# Side-chain replacements in a nanobody directed at a DeoR-type helix-turn-helix protein

The target was an HTH DeoR-type domain-containing protein from Pseudomonadota, or possibly one domain of it.

Target sequence: MSKRTLTITLQPDWKAALRQAGRRASARSYQGEVLNFESPGVFFGRMTERRWALVRSLQGQGEISLRELARRVERDVKRVHEDVQELLELGLVERGEGGGVVCPFATVHIDMELRAAA

The site combined a helical face, an exposed strand edge and the end of another helix.

Starting nanobody: QVQLVESGGGSVQAGGSLRLSCAASGVTSNIPAMGWFRQAPGKQREFVAAIDFDDGSTYYADSVKGRFTITRDNAKNTMYLQMDSLKPEDTAVYYCNALQRKTKGVTALYWGQGTQVTVSS

A model of the two together, with the target as the first chain:
């Protein structure tokens, strides 16, 4: 499988970060696909423990049907469907050609700091 | 989902010009900004130029100011980089990138595959 890496970042002013990404970020962290959250509340509110469990169950597994995914994580399929819709919106998972779900990222790198307000 | 396709790269003699294009497809929401970066062999990827799609503001690395011009076509989610007075030091793979607002408080960064620019002395 191709080795796609998603980097997750925490930047309140992402346009400024874009303009300077190549100077201040490690080449690895900003050479690929990036998903930025504007605050810790947004990040932790959207990426729950249950949603991370889904991502981890999908990594490296190719396309999996929603019913099979629910079976693997031992959860109600309607609840899993809701979480998958959120993950699709965020771009952490994708639809496969067969209508199932795939996590295309072999690695999810999380690069965040919580710093005191300036 | 969002895919970026660069075009317009090639070989040119020093002092010449090239025009790069970057088209964004698969866009389901707005694109707040786009930019160009470049990477020469053995060097880190460096910022070249960016354009803010909300207000049209442009930004340039010092090394290209006065020689490069970034513009956009809002109707097509397309950005252009006019490169004039090219120097051998401009030789690099040029990558476009774009921000896409995914939802409130969440923005994705996408990169193109790059286009080679070679400037001969």
């Amino acid at each position: 499988m191709s080795k796609r890496t998603l980097t997750i970042t925490l930047q309140p002013d992402w346009k400024a970060a874009l303009r300077q990404a190549g100077r201040r970020a490690s080449a690895r962290s900003y050479q690929g696909e990036v998903l930025n959250f504007e605050s810790p509340g947004v990040f932790f509110g959207r990426m729950t423990e249950r949603r991370w469990a889904l991502v981890r169950s999908l990594q490296g597994q190719g396309e999996i049907s929603l019913r099979e995914l629910a079976r693997r994580v031992e959860r109600d399929v309607k609840r899993v469907h809701e979480d998958v819709q959120e993950l699709l919106e965020l771009g952490l998972v994708e639809r496969g050609e067969g209508g199932g779900v795939v996590c295309p990222f072999a690695t999810v790198h999380i690069d965040m700091e919580l710093r005191a307000a300036a | 989902q969002v895919q970026l396709v660069e075009s317009g790269g090639g070989s040119v003699q020093a002092g010449g010009s090239l025009r790069l294009s970057c088209a964004a497809s698969g866009v389901t929401s707005n694109i707040p900004a786009m930019g160009w970066f470049r990477q020469a062999p053995g060097k880190q990827r460096e910022f070249v130029a960016a354009i803010d799609f909300d207000d049209g503001s442009t930004y340039y690395a010092d090394s290209v100011k006065g020689r490069f011009t970034i513009t956009r076509d809002n109707a097509k989610n397309t950005m252009y980089l006019q490169m004039d007075s090219l120097k051998p030091e401009d030789t690099a793979v040029y990558y476009c990138n774009a921000l896409q607002r995914k939802t409130k408080g969440v923005t994705a960064l996408y990169w193109g595959q790059g286009t080679q620019v070679t400037v001969s002395s």

All structures and outcomes described here were computational predictions, untested by experiment. Residues were numbered sequentially along each chain, without an antibody numbering scheme.

Initially, binder CDR3 residues G105, T107 and L109 formed backbone hydrogen bonds with target E38, N36 and V34, respectively. CDR2, CDR3 and the framework together covered the target helix bearing W14, K15 and L18. Each mutant was built on and compared with the reference, meaning the best design so far.

## Mutant 1

The L99->F/T103->N/V106->T/A108->I mutant was predicted to bind far less strongly than the starting design. It could not be placed reliably on the target, so no single replacement could be blamed. Binder V106 had rested against target L35, F37 and L90, a nonpolar patch that may have suited threonine's hydroxyl poorly.

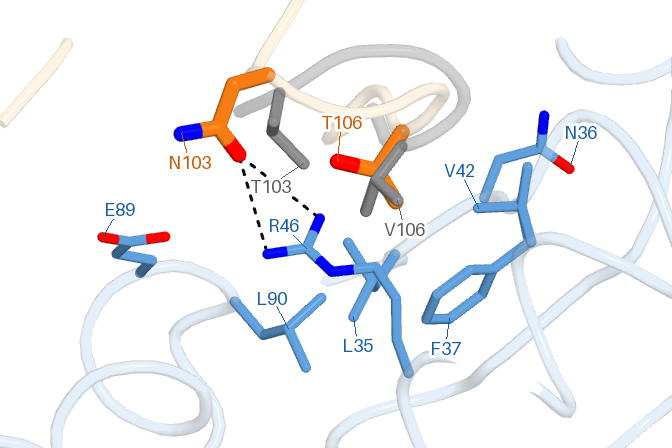
Binder V106->T and T103->N, with old side chains in gray, new ones in orange, and target residues including L35, F37, E89 and L90 in blue. The close-ups each come from a single predicted structure, whose polar contacts are dashed; the text goes by what most predictions agree on, which may be fewer bonds.

## Mutant 2

Modelling of D54->N/T107->S/A108->M/L109->I indicated improved binding, and this mutant became the reference. Binder A108 had only grazed the target, whereas M108 reached target L6, E33, L35 and G91. Binder I109 kept its backbone bond to target V34 and exchanged contact with W14 for A17, L18 and A21. The added nonpolar packing plausibly outweighed the lost salt bridge between binder D54 and target K15.

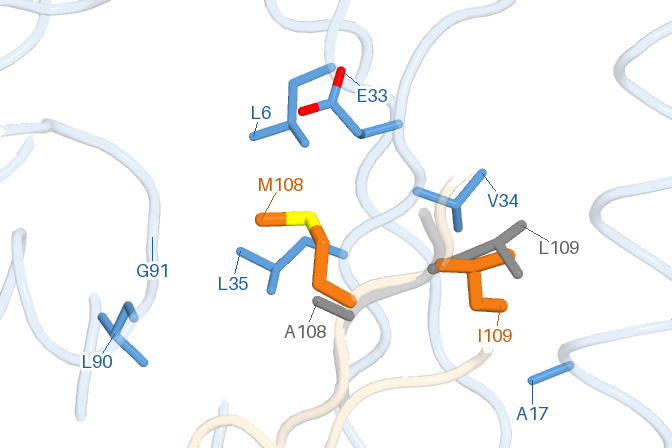
Binder L109->I and A108->M with target L6, A17, E33, V34 and L35.

## Mutant 3

With N97->L/M108->I, engagement of the target was expected to be impaired. Binder L97 gained packing against target L18 and A21, but I108 retained only target E33 among methionine's partners. The shorter, branched side chain apparently lacked the necessary reach, although its effect was not isolated.

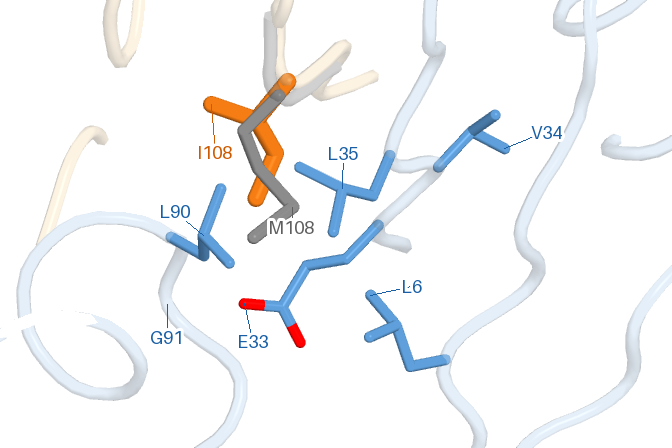
Binder M108->I with target L6, E33, L35 and G91.

## Mutant 4

K102->L left the predicted interaction about the same, and the reference was kept. Both side chains lay against target L90, suggesting that leucine could stand in for the hydrocarbon stem of lysine and that the charge was dispensable.

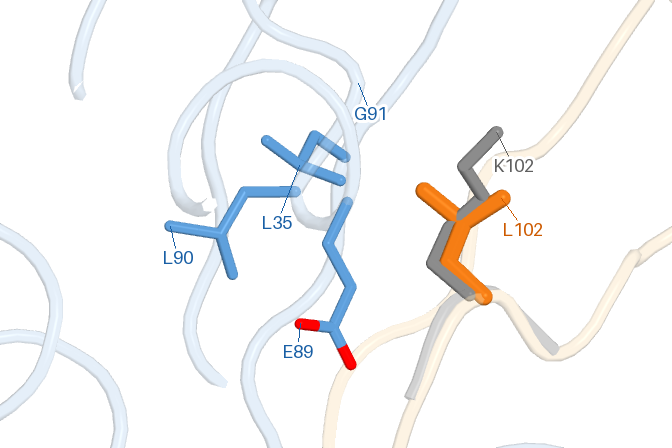
Binder K102->L with target L35, E89, L90 and G91.

## Mutant 5

The D52->R/Y59->E/L99->E/S107->Y mutant was computed to bind much less strongly than the reference. Binder L99 had packed against target W14 and L18, while E99 hardly met W14. Placing a carboxylate by this hydrophobic surface was probably costly. A new salt bridge from binder E59 to target K15 and a hydrogen bond from binder Y107 to target E38 did not compensate.

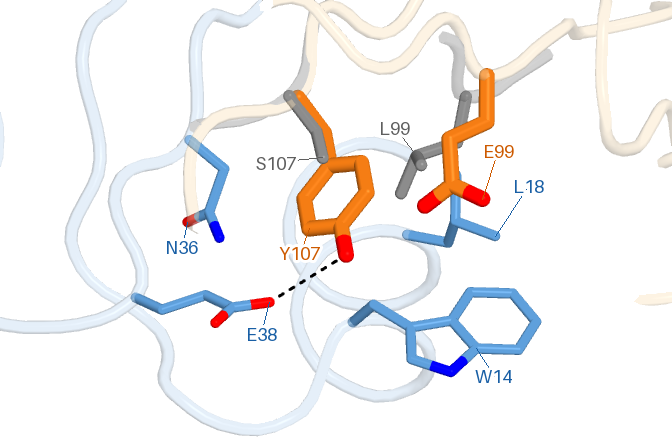
Binder S107->Y and L99->E with target W14, L18, N36 and E38.

## Mutant 6

The prediction for L99->F/K102->R/V106->S/I109->K was severely impaired binding. Binder K109 kept its backbone bond but lost isoleucine's packing, S106 gave up target L35 and L90, and F99 gave up target L18. Backbone pairing thus seemed insufficient without the surrounding hydrophobic contacts.

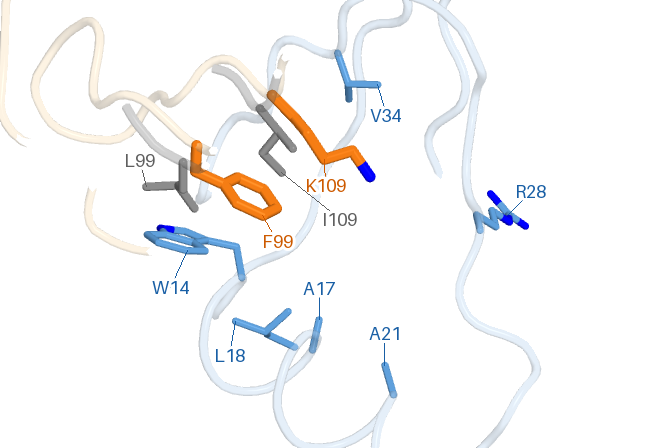
Binder I109->K and L99->F with target W14, A17, L18, A21 and V34.

## Mutant 7

When the binder took on P32->I/A33->G, its modelled engagement was enhanced, and both replacements were carried forward. Packing against target W14 passed from binder position 33 to position 32 in CDR1. Removing the proline ring and the neighboring methyl may have let the loop bring isoleucine against the indole.

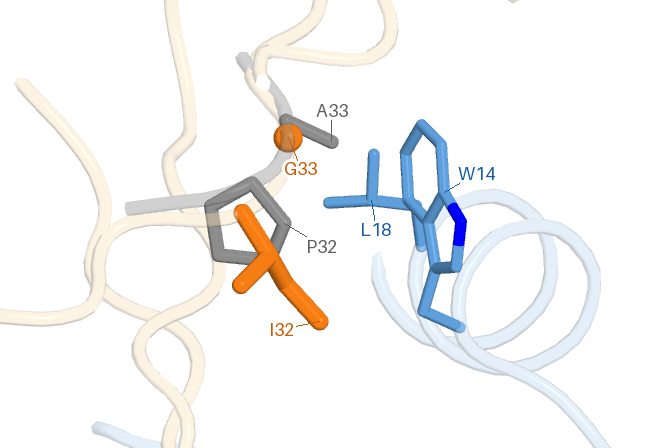
Binder A33->G and P32->I with target W14 and L18.

## Mutant 8

G35->R/R101->L/G105->P/I109->V greatly weakened the predicted interaction. The binder shifted, and its smaller V109 lost packing against target A17, L18, A21 and V34. Binder R35 also brought a bulky, charged side chain against target L18, which may have contributed to the displacement.

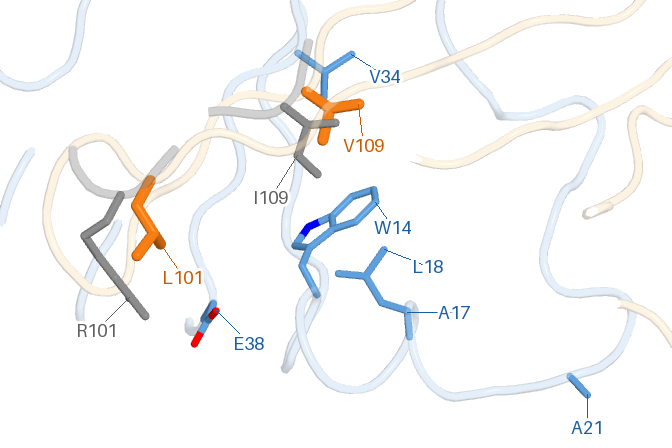
Binder I109->V and R101->L with target A17, L18, A21, V34 and E38.

## Mutant 9

The L99->M mutant was predicted to bind less strongly than the reference. Both residues touched target W14 and L18, so the contacts did not explain the decline. Flexible methionine may have been costlier to hold in place.

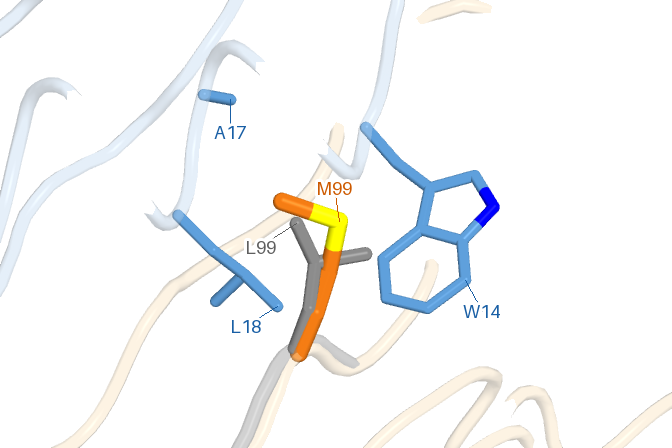
Binder L99->M with target W14, A17 and L18.

## Mutant 10

For L99->I, the model gave improved binding, making this the new reference. Binder I99 kept target W14 but relinquished L18, which was taken up by binder F37 and W111. Binder D52 also regained a salt bridge with target K15. Isoleucine's shape perhaps allowed its neighbors to fit the helix better.

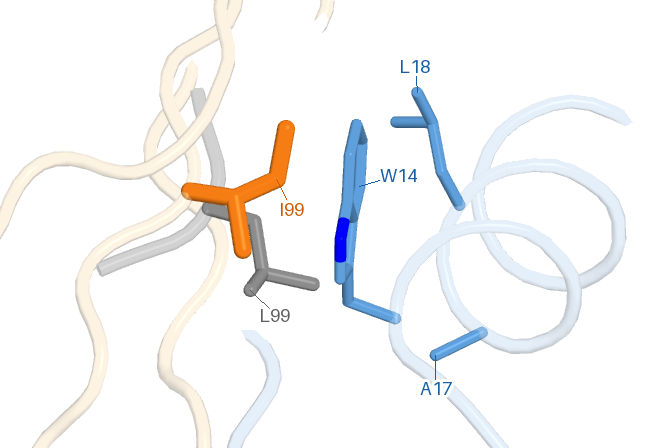
Binder L99->I with target W14, A17 and L18.

## Mutant 11

On introducing I32->P/S107->A, engagement was expected to suffer. Binder P32 still met target W14, and A107 kept the backbone bond to target N36. The cause may have been indirect, since binder F37 and W111 lost target L18 and binder R101 lost its salt bridge with target E38.

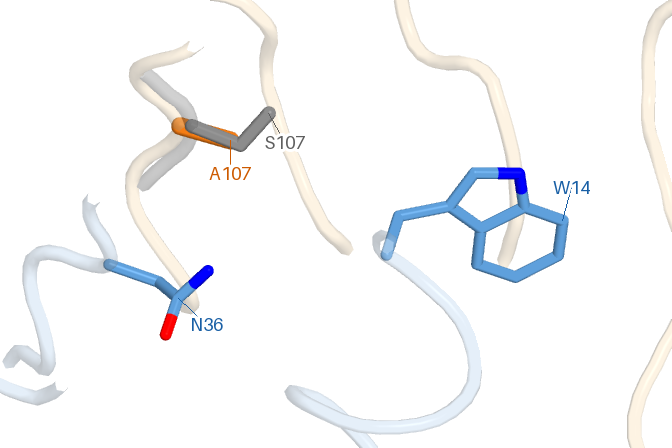
Binder S107->A with target W14 and N36.

## Mutant 12

Y59->F/G105->M left the computed interaction essentially unchanged and was not adopted. Binder F59 packed against target K15 instead of hydrogen bonding to it. Binder M105 kept its backbone bond and added packing against target E38 and V42. Gains and losses may have cancelled.

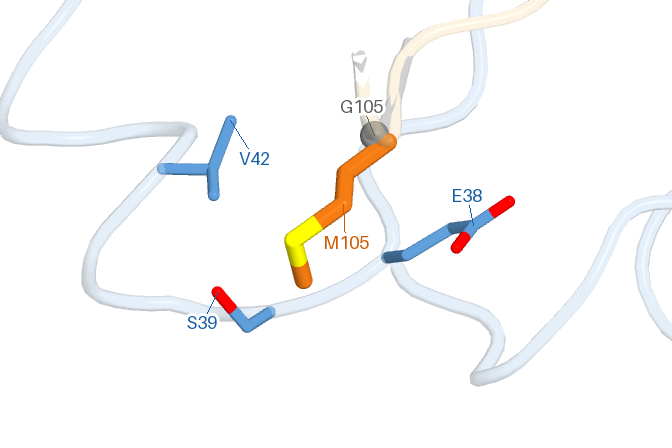
Binder G105->M with target E38, S39 and V42.

## Mutant 13

The K102->I mutant bound less strongly than the reference in the prediction. Contact with target L90 persisted, but packing was lost between binder T103 and target E89, and between binder M108 and target G91. Since leucine had been tolerated earlier, branching next to the backbone was a likelier cause than loss of charge.

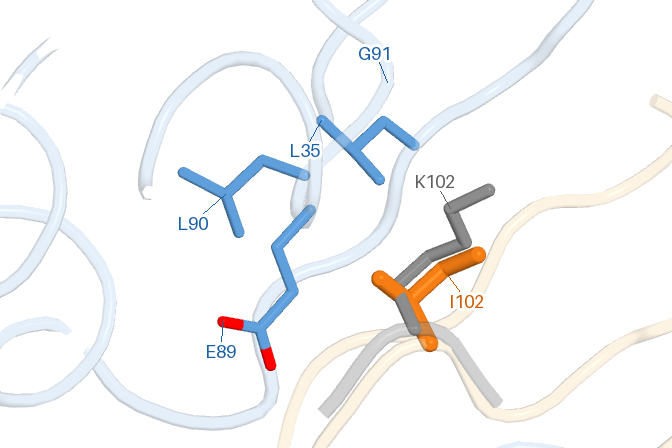
Binder K102->I with target L35, E89, L90 and G91.

## Mutant 14

Modelling of N97->V/K102->H/G105->R/S107->M indicated impaired binding. Binder R105 added packing against target E38 and V42, as did M107 against target W14 and E38. Elsewhere, binder Y59 lost its hydrogen bond to target K15, and binder M108 and W111 left target G91 and L18, respectively. The extra bulk may have disturbed the existing fit.

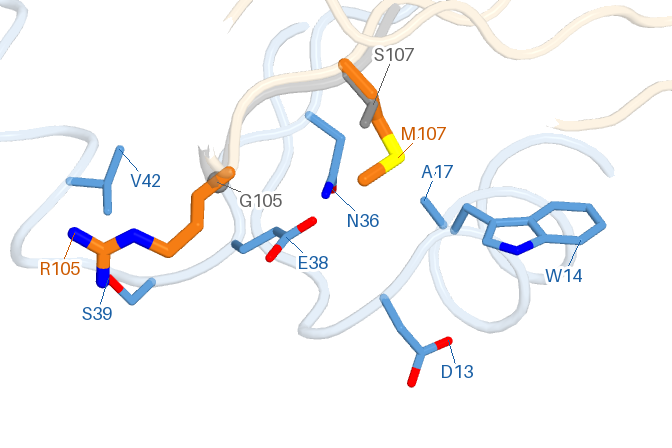
Binder S107->M and G105->R with target W14, N36, E38 and V42.

## Mutant 15

With R101->A, engagement was expected to be roughly preserved, and the reference stood. The salt bridge to target E38 disappeared, implying that it had contributed little, as is common for ion pairs that compete with water.

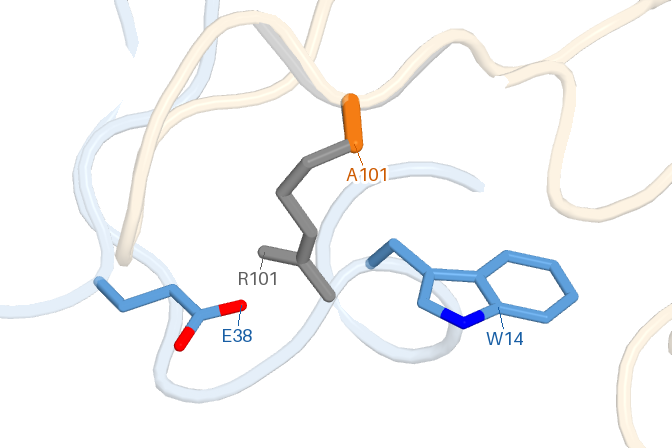
Binder R101->A with target W14 and E38.

## Mutant 16

I99->G/S107->T/M108->A/I109->M sharply weakened the modelled interaction. Binder G99 no longer packed against target W14, and A108 merely brushed the target strand. Binder M109 retained isoleucine's partners, so the two truncations seemed the likelier causes.

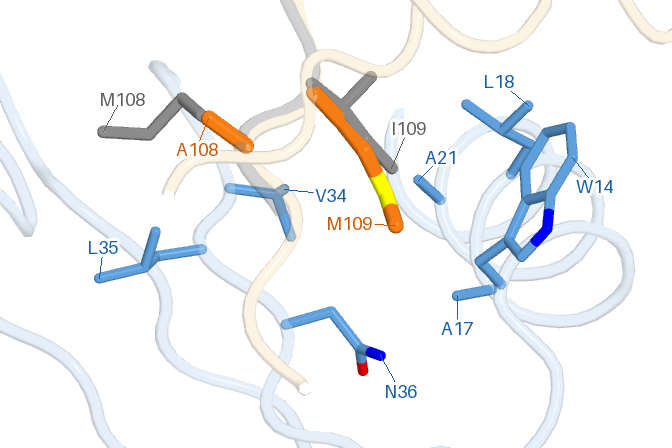
Binder I109->M and M108->A with target A17, L18, V34, L35 and N36.

## Mutant 17

The G33->F/G105->T/V106->H/M108->V mutant was predicted to bind far less strongly than the reference. No dependable arrangement of the complex emerged. Possible causes included crowding of target W14 by binder F33, polar histidine on valine's hydrophobic patch, and reduced reach at binder position 108.

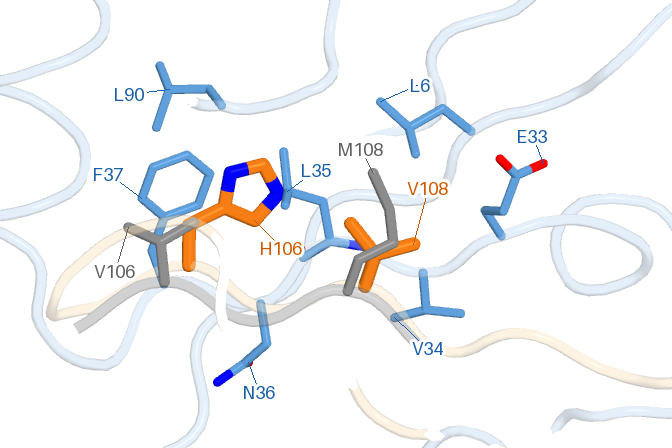
Binder V106->H and M108->V, superimposed on the reference pose, with target L6, E33, L35, F37 and L90.

## Mutant 18

The computed outcome of D52->S/N97->Y/K102->G/I109->W was greatly impaired binding. Binder S52 lacked the salt bridge to target K15, and G102 lost target L90. The binder also moved, perhaps because its large Y97 and W109 rings needed more room against the target helix.

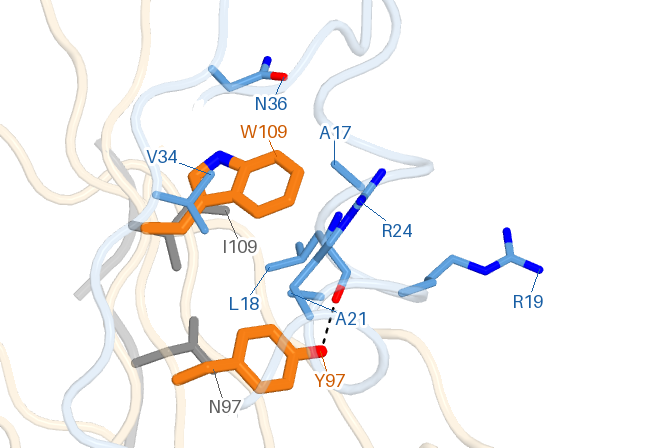
Binder I109->W and N97->Y with target A17, L18, A21, V34 and N36.

## The resulting design and the target's preferences

Mutant 10 was the best overall and was predicted to bind far better than the starting nanobody. It carried P32->I/A33->G/D54->N/L99->I/T107->S/A108->M/L109->I.

Final sequence: QVQLVESGGGSVQAGGSLRLSCAASGVTSNIIGMGWFRQAPGKQREFVAAIDFNDGSTYYADSVKGRFTITRDNAKNTMYLQMDSLKPEDTAVYYCNAIQRKTKGVSMIYWGQGTQVTVSS

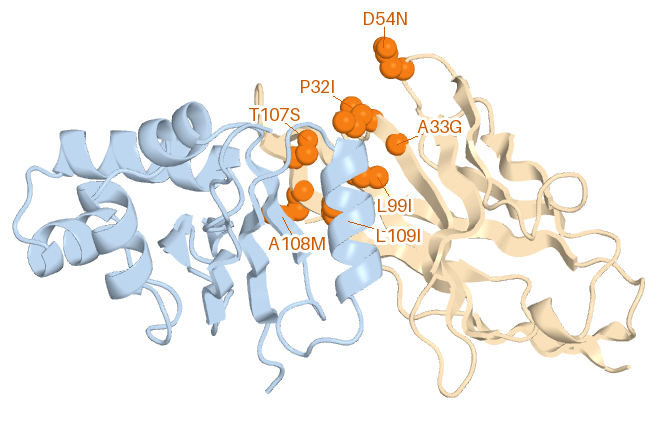
The final complex, with the target in pale blue, the binder in pale orange and side chains differing from the start as orange spheres.

The predictions favored a CDR3 whose backbone at positions 105, 107 and 109 paired with target E38, N36 and V34, supported by well-fitted hydrophobic side chains. These were a compact valine at 106 for target L35, F37 and L90, a long methionine at 108 reaching target L6 and G91, and isoleucine at 109 for target A17, L18 and V34. Binder I32, alongside G33, covered target W14. All these preferences were inferred from combined replacements.

Single replacements favored isoleucine over leucine, and leucine over methionine, at binder position 99 beside target W14. At binder position 102, lysine or leucine suited target L90 better than isoleucine did, while the salt bridge from binder R101 appeared optional. Overall, the predictions argued against polar or charged residues at binder positions 99, 106 and 109, truncation at 99 or 108, and large rings crowded against the target helix.